Biochemist: The target is a DUF2694 domain-containing protein from Mycobacteriaceae.

Target sequence: MAAQTYIEASRDAALVVEVDPWGAVIRVQLEREVTRSWDAGTLGERIVRLYRLAALRGRCDERERMNEDGADLAPSAAYPSRGEIDEYRRTIDF

Starting Fv, numbered sequentially along each chain: VH: EVQLVQSGAEVKKPGSSVKVSCKASGYTFTDSYMHWVRQAPGQGLEWIGYINPYNGDTKYAQKFQGRVTLTSDKSTSTAYMELSSLRSEDTAVYYCARAFLVFNKLGVWGQGTTVTVSS VL: DIQMTQSPSSLSASVGDRVTITCRASEHIKDYLSWYQQKPGKVPKLLIYNADDLQEGVPSRFSGSGSGTDFTLTISSLQPEDVATYYCQHLDEDTSTFGQGTRLEIK

The predicted pose of the binder on its target:
């Protein structure tokens, strides 16, 4: 069984970030129009935002999986709620 | 839309207690922590504490330990702050605020509840 | 409890000026620092979180920097609507503390 990964992308998929369940970056994919349209500071910030979202989804899925098994973990910094993840995702408007 | 709507203004005498409510809507109430912050007239913001509505866990600022009680009701999506042994210096606007703990920020604030303590 | 000390307590500047407000924590708080703007009679508004992350909808003239104990809020070109009191806040899962605030006025 292949390990779960988490992918987040800009609205047009021109910037894509993929992380493993432990939060390590697997790939960052850039289309040429991103490097022509965004200055370096903007690009870096947006990579970090997609990375954070993907990594947080992994921690949230872990909490949900453990709770399905009966752990009853409350939301916390280590185990974020789905609601907070969904709200972060709505801020990704690029 | 996420909203926090607080109960109305209170006038209290020294030595009494006040209980302020904060009704949440637009999100799953147990997904985030609820914080309480106050502001005395002409003064800065002062953190009181938080509650985790999922399990009822609380933390309080040292200054308020022993006088404040934070509670919540999952069935009505409402958080409560009770402050006892009121003094004139407790006169302030009391805010509830939803914490995005993942981001270490208070993103949504209630409108505030004015509590006046006077003899 | 952690103490948060802001400097200056107040300042006055002209439209277009670069404005810098500092916040010092009494102990190391990583990047767990946010900045708020409050206008008279209004609720506080989040500007910056995690020391340097700009909140959605906040003008890009606002920026934050620092880590550990020393943090800075910068307004690159002051606008008339930026007249307010500014607060830093340490917030983690255990506790929180606000700075005492900095009043910003236009000359």
């Amino acid at each position: 069984m292949a390990a779960q990964t988490y992918i987040e992308a800009s609205r047009d998929a021109a910037l894509v970030v993929e992380v493993d369940p432990w939060g390590a970056v697997i790939r960052v994919q850039l289309e040429r129009e991103v490097t022509r349209s965004w200055d370096a500071g903007t690009l870096g910030e947006r990579i970090v935002r997609l990375y954070r979202l993907a990594a947080l989804r992994g921690r949230c899925d872990e909490r949900e999986r453990m709770n399905e098994d009966g752990a009853d973990l409350a939301p916390s910094a280590a185990y974020p709620s789905r609601g907070e993840i969904d709200e972060y995702r709505r801020t990704i408007d690029f | 839309e996420v909203q926090l709507v607080q109960s109305g203004a209170e006038v209290k005498k020294p030595g009494s207690s006040v209980k302020v409510s904060c009704k949440a809507s637009g999100y799953t109430f147990t997904d985030s922590y609820m914080h309480w912050v106050r502001q005395a007239p002409g003064q800065g913001l002062e953190w009181i504490g938080y509650i985790n509505p999922y399990n009822g866990d609380t933390k309080y600022a040292q200054k308020f330990q022993g006088r404040v009680t934070l509670t919540s009701d999952k069935s009505t999506s409402t958080a409560y702050m009770e402050l006892s042994s009121l003094r004139s210096e407790d006169t302030a606007v009391y805010y509830c605020a939803r914490a995005f703990l993942v981001f270490n920020k208070l993103g949504v604030w209630g409108q505030g509840t004015t509590v006046t303590v006077s003899s | 409890d952690i103490q948060m000390t802001q400097s200056p307590s107040s300042l006055s500047a002209s439209v277009g000026d670069r404005v810098t407000i500092t916040c010092r924590a009494s102990e190391h708080i990583k990047d767990y620092l946010s900045w708020y703007q409050q206008k008279p009679g209004k609720v506080p508004k989040l500007l910056i979180y995690n020391a340097d992350d700009l909140q959605e909808g906040v003008p890009s003239r606002f920026s934050g920097s620092g880590s550990g104990t020393d943090f800075t809020l910068t307004i690159s070109s002051l606008q008339p609507e930026d007249v307010a009191t500014y607060y830093c806040q340490h917030l983690d899962e255990d506790t929180s503390t606000f700075g005492q605030g900095t009043r910003l006025e236009i000359k």

No lab measurement stands behind any of this, since both the structures and the effects of each change are computed.

Take VH F100K together with VL E93L: good idea or bad idea for predicted binding?

Structural biologist: Bad idea; predicted binding drops sharply. In the starting design, our template, VH F100 in CDR-H3 lies against the target's helical residues E84 and E87. VL E93 in CDR-L3 touches the target loop at S76 and A77, hydrogen bonding to the A77 backbone. The variant cannot be placed reliably, and this pairing alone can't tell us which change is responsible.

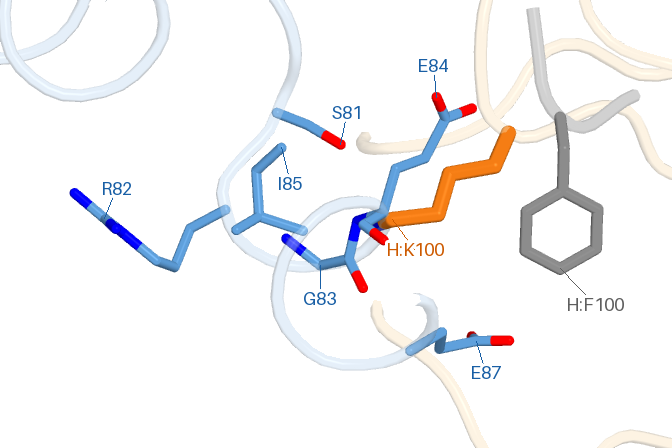
VH F100K laid onto the earlier design's pose near target E84 and E87, with the old side chain gray, the new one orange and target residues blue. Only one of the repeated predictions is pictured each time, with dashes for its possible hydrogen bonds; the text goes by what most predictions agree on, which may be fewer bonds.

Biochemist: Is the VH Y54Q variant predicted to bind weaker than the template, or stronger?

Structural biologist: Much weaker, by the prediction. VH Y54 in CDR-H2 hydrogen bonds to target D72 and rests along L73, A74 and P75 in the same loop. With glutamine, no dependable binding pose emerges. Glutamine can still hydrogen bond, so the ring's broad surface is probably what it misses.

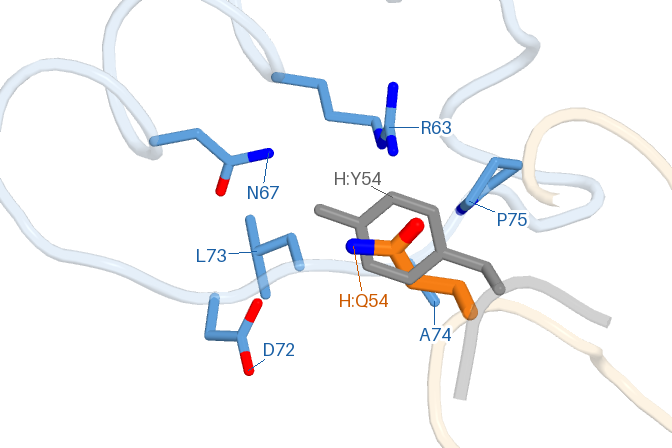
VH Y54Q beside target D72, L73, A74 and P75.

Biochemist: True or false: VH F100K on its own is expected to outperform the template.

Structural biologist: False, it is predicted to underperform badly. Lysine forms a salt bridge with target E87, but the ring's contact with E84 goes, as does the backbone hydrogen bond from VH D31 to target S81. Even among glutamates, nonpolar packing seems worth more here than a charge pair. This change could explain the earlier double variant's loss by itself.

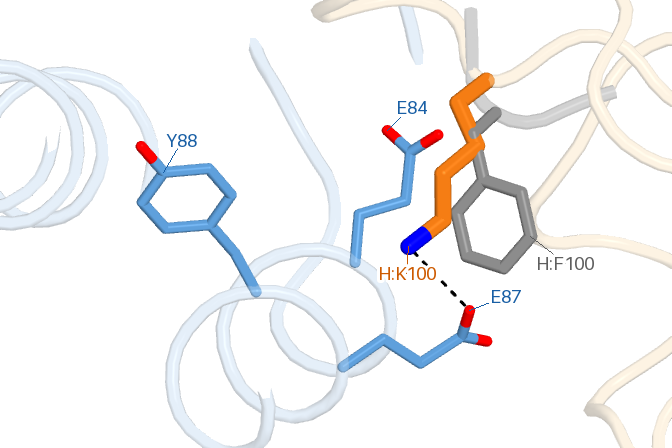
VH F100K with target E84, E87 and Y88.

Biochemist: Does VH F103Y reduce the computed affinity?

Structural biologist: No, predicted affinity seems steady. VH F103 in CDR-H3 sits against target L56 and Y88, whereas tyrosine finds no lasting contact. VL E93 also loses its hydrogen bond. Meanwhile CDR-H2 grips the target loop more fully, with VH N52 bonding to the P75 backbone and VH N55 touching A74, which may offset the losses. The template stays.

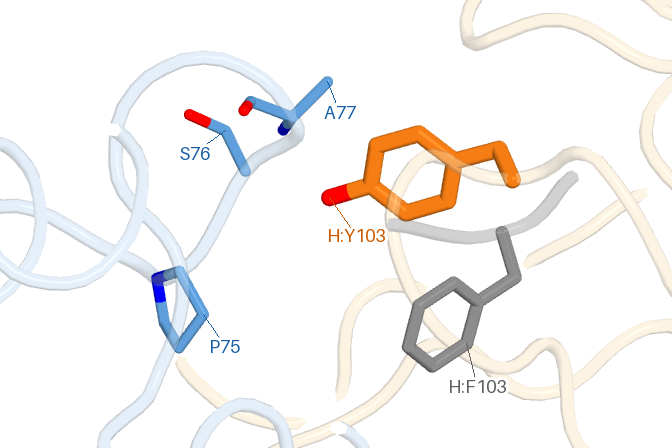
VH F103Y with the old binder laid onto the new pose, showing target P75, S76 and A77.

Biochemist: And VH F103I, good idea or bad?

Structural biologist: Good idea, predicted affinity rises. Isoleucine gives up the ring's contact with target L56, keeps Y88 and adds E87. VH K105 also reaches target E87 and CDR-H2 gains loop contacts, though the salt bridges from VH R98 to target E87 and VL D53 to target R52 disappear. A smaller aliphatic group may fit this helix face better than a ring. This becomes the template.

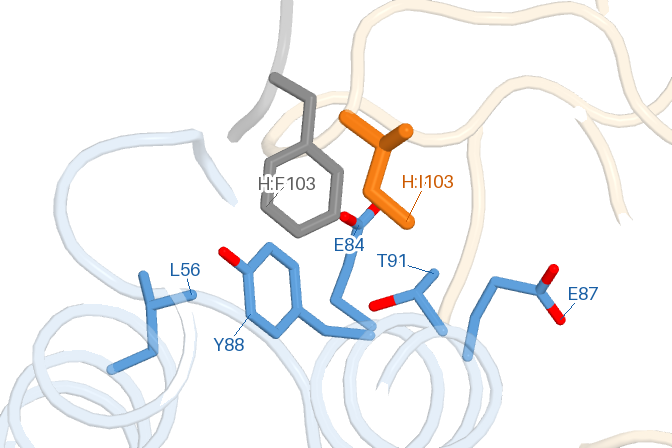
VH F103I among target L56, E87 and Y88.

Biochemist: Would VH D31S be expected to bind weaker or stronger?

Structural biologist: Far weaker, by the prediction. VH D31 in CDR-H1 sits against target S81 and G83, where a loop turns into a helix. Its backbone bonds to S81 and its side chain to the G83 backbone. Serine keeps only the backbone bond. A carboxylate suits the exposed amides at the start of a helix, and serine is probably too short, and lacks the charge, to substitute.

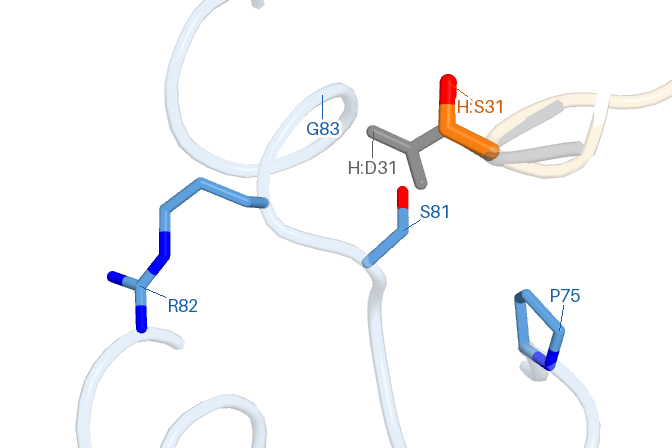
VH D31S next to target S81, R82 and G83.

Biochemist: True or false: VL D53S with VL E56M is predicted to beat the template.

Structural biologist: False, the two are expected to tie. Both positions are in CDR-L2. VL D53 lies near the like-charged target E45, and serine removes that pairing without making a lasting contact. VL E56 only grazes target R90, while methionine settles against it. Either both effects are small or they cancel, and neither change is kept.

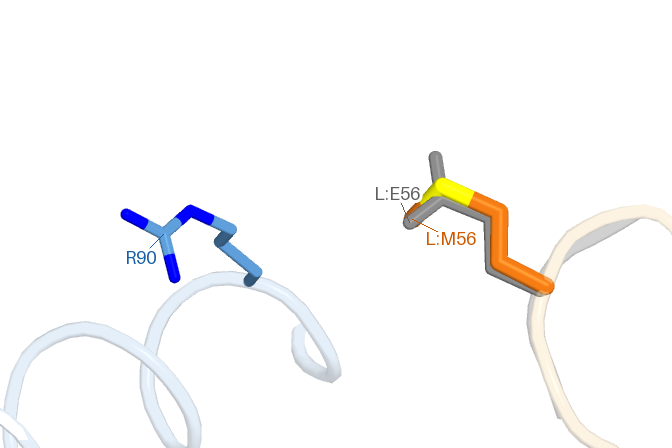
VL E56M beside target R90.

Biochemist: Does VH L101K lower the modelled affinity?

Structural biologist: No, computed affinity is about the same. VH L101 in CDR-H3 touches target S76 and makes a backbone hydrogen bond to E84. Lysine loses that bond but lies along both S76 and A77, and VH R98 regains its salt bridge with target E87. Lysine's long hydrocarbon stem may stand in for leucine. The template is unchanged.

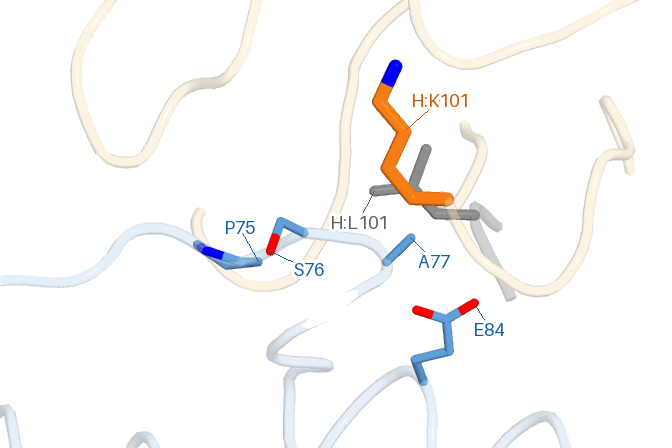
VH L101K near target S76, A77 and E84.

Biochemist: VL E93N: good idea or bad idea?

Structural biologist: Bad idea; modelled binding drops. In this template VL E93 rests against target S76, but asparagine merely brushes A77. The shorter, neutral side chain probably cannot engage that loop as well, and the contacts CDR-H3 gains with target G83 and E84 don't make up the difference.

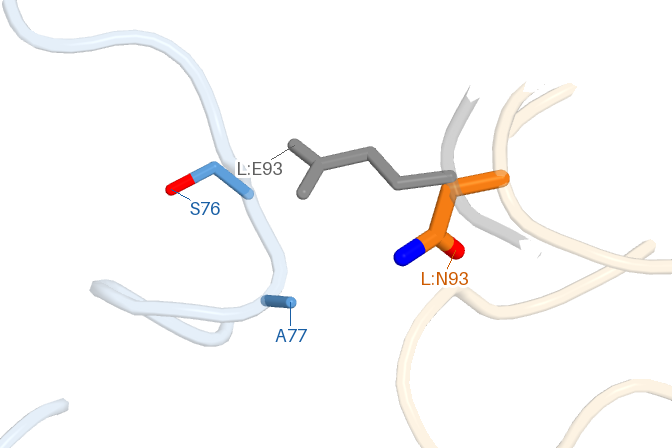
VL E93N with target S76 and A77.

Biochemist: Would predicted binding be weaker or stronger with VH Y54R than with the template?

Structural biologist: It is expected to be much weaker. Tyrosine covers the target loop from D72 to P75 and hydrogen bonds to D72. Arginine could in principle pair with that aspartate, yet the prediction finds no convincing arrangement for the complex. As with glutamine, a flexible polar side chain seems a poor substitute for a flat ring.

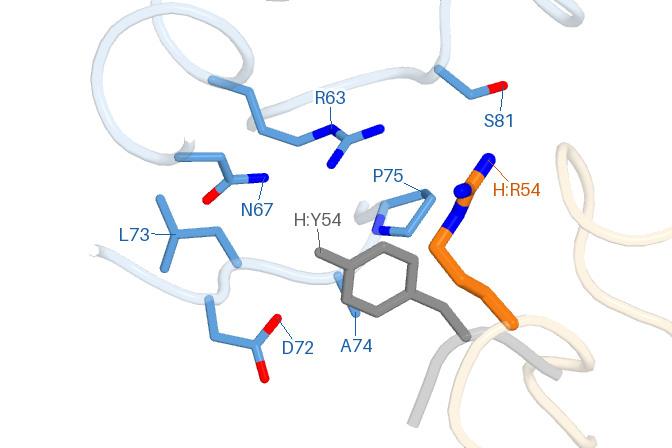
VH Y54R beside target D72, L73, A74 and P75.

Biochemist: True or false: VH V102P is expected to outperform the template.

Structural biologist: False, it is predicted to underperform. VH V102 in CDR-H3 nestles against target L56 and Y88 and makes a backbone hydrogen bond to E84. Proline touches L56 and E84 but loses Y88 and the bond, plausibly because it has no amide hydrogen to donate. VH D31 also loses its bonds to target S81 and G83, and salt bridges regained elsewhere don't compensate.

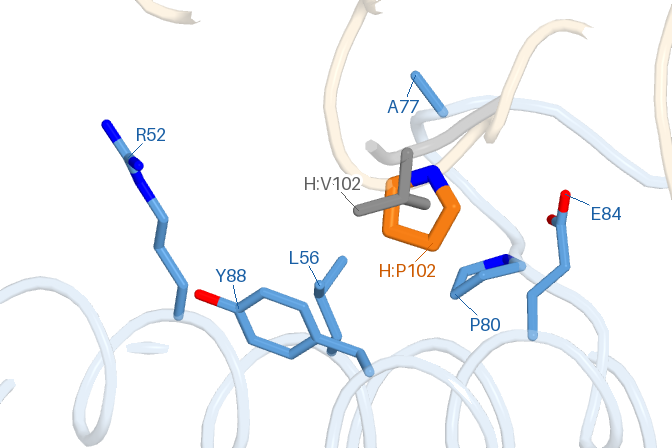
VH V102P among target L56, E84 and Y88.

Biochemist: Does VL Y49F reduce the computed affinity?

Structural biologist: Yes, predicted affinity decreases. This framework tyrosine, just before CDR-L2, hardly reaches target T91, while phenylalanine rests against it. CDR-H3 gains contacts too, including the salt bridge from VH R98 to target E87. The contacts don't explain the loss.

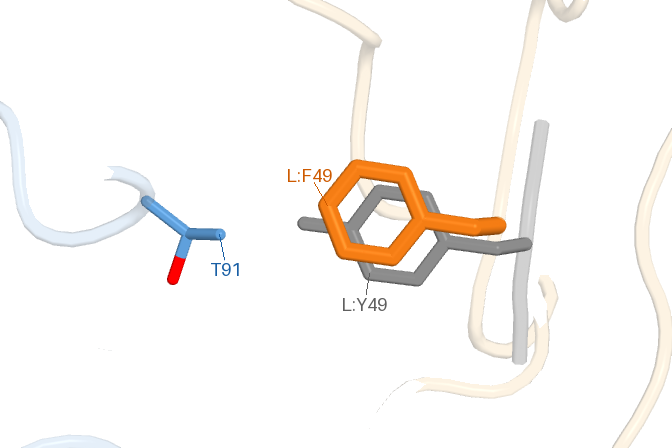
VL Y49F beside target T91.

Biochemist: What about VH D31K, good idea or bad?

Structural biologist: Bad idea; expected binding falls steeply. Aspartate holds target S81 and G83, and with lysine the Fv has no trustworthy pose. Lysine's side chain cannot accept a hydrogen bond from the G83 backbone, and its positive charge is likely unwelcome at a helix start, next to target R82.

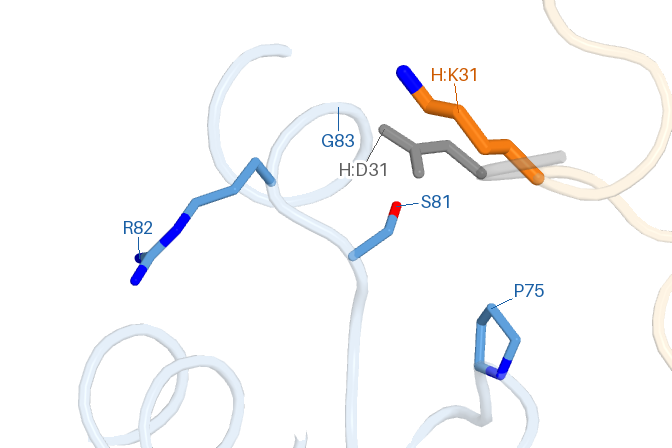
VH D31K near target S81, R82 and G83.

Biochemist: Is VH I103L predicted to bind weaker or stronger?

Structural biologist: Stronger, as modelled. Leucine keeps isoleucine's contacts with target E87 and Y88 and adds T91, one turn along the helix. The two side chains are the same size, so the gain probably comes from shape: leucine branches farther from the backbone. This is the new template.

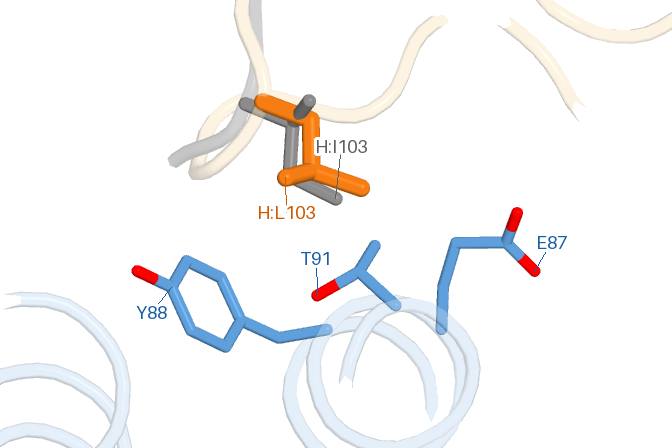
VH I103L against target E87, Y88 and T91.

Biochemist: True or false: VH M34I with VH F100I is expected to outperform that template.

Structural biologist: True, it is predicted to. VH 34 in CDR-H1 has no lasting target contact as either residue, and isoleucine at VH 100 lies against target E87 as phenylalanine did. Around them, VH R98 takes over the E87 salt bridge from VH K105, VH L101 shifts from target S76 to A77, and VH L103 leaves E87. CDR-H3 may be seated better, but neither change can be credited alone. Both enter the template.

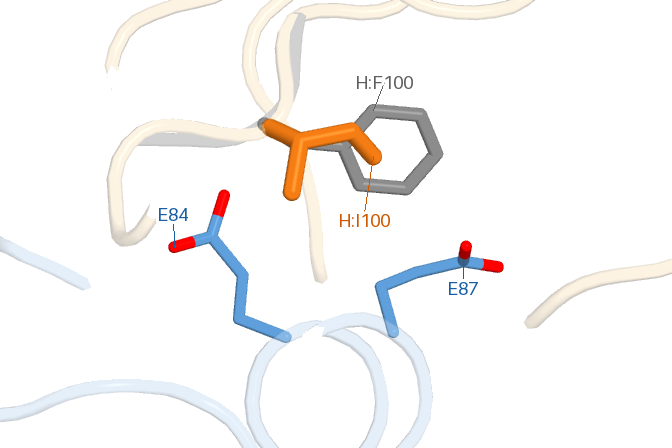
VH F100I with target E84 and E87.

Biochemist: Does combining VH D31S and VH L101E reduce the predicted affinity?

Structural biologist: Yes, computed affinity decreases. Serine again keeps only the backbone bond to target S81 and lets go of G83. Glutamate at VH 101 retains the backbone bond to target E84, but trades leucine's contact with A77 for one with that like-charged residue. Serine alone was harmful in an earlier template, making it the likely culprit; glutamate's share is unclear.

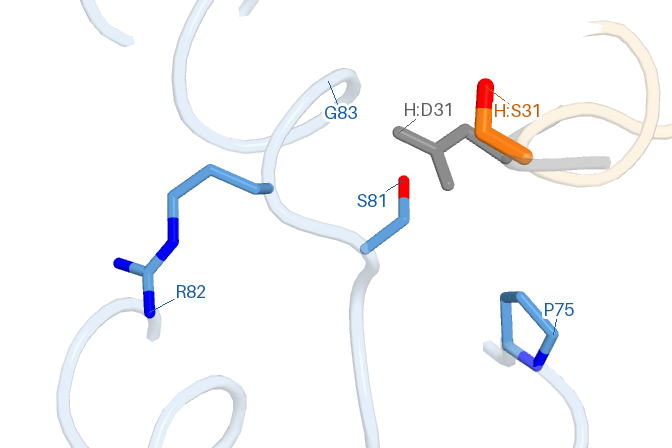
VH D31S beside target S81, R82 and G83.

Biochemist: VH I100R: good idea or bad idea?

Structural biologist: Bad idea; predicted binding drops a long way. Isoleucine simply leans on target E87. Arginine forms a salt bridge with it, touches E84 and bonds to the G83 backbone, but VH D31 loses its hydrogen bonds to target S81 and G83. Lysine here also cost the S81 bond, which suggests that a long cation at VH 100 disturbs that anchor.

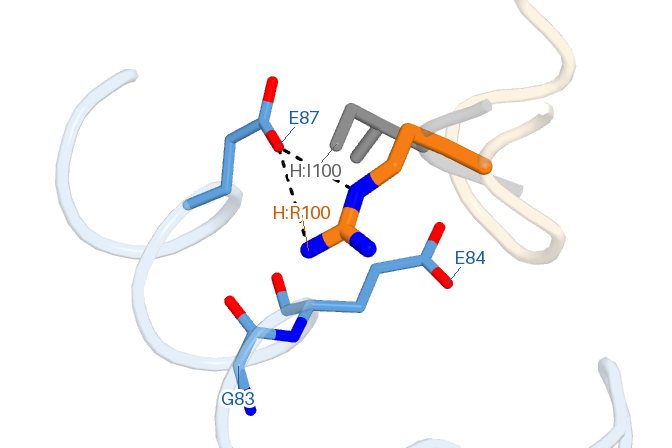
VH I100R with target G83, E84 and E87.

Biochemist: Which design comes out best overall?

Structural biologist: The one carrying VH M34I, F100I and F103L, with VL unchanged. It is predicted to bind far better than the starting design, with a confidently modelled interface.

Final sequence: VH: EVQLVQSGAEVKKPGSSVKVSCKASGYTFTDSYIHWVRQAPGQGLEWIGYINPYNGDTKYAQKFQGRVTLTSDKSTSTAYMELSSLRSEDTAVYYCARAILVLNKLGVWGQGTTVTVSS VL: DIQMTQSPSSLSASVGDRVTITCRASEHIKDYLSWYQQKPGKVPKLLIYNADDLQEGVPSRFSGSGSGTDFTLTISSLQPEDVATYYCQHLDEDTSTFGQGTRLEIK

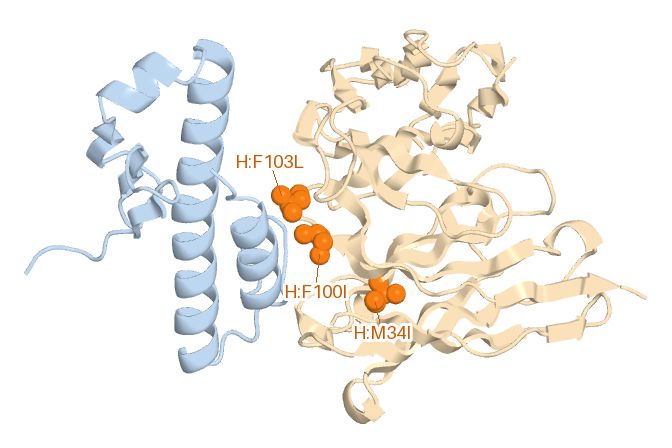
The whole final complex, with the target pale blue, the binder pale orange and the side chains that differ from the start as orange spheres.

Biochemist: So what does this target want from a binder?

Structural biologist: The predictions favor aspartate at VH 31 for the helix start at target S81 and G83, and tyrosine at VH 54 across the target loop from D72 to P75. Every replacement tried at those positions lowers predicted binding.

Along the target helix from E84 to T91, they favor a largely aliphatic CDR-H3. That means a nonpolar residue at VH 100, valine at VH 102 with its backbone free to bond to E84, and leucine at VH 103 against Y88 and T91. VH R98 supplies the charge partner for target E87, and VH 101 tolerates lysine as well as leucine. On the light chain, they favor keeping VL E93 against target S76 and A77, and tyrosine at VL 49.

They argue against proline at VH 102 and positive charges at VH 31, 54 or 100. However inviting the target's acidic residues look, an extra salt bridge is not expected to pay when it comes at the cost of the VH D31 anchor.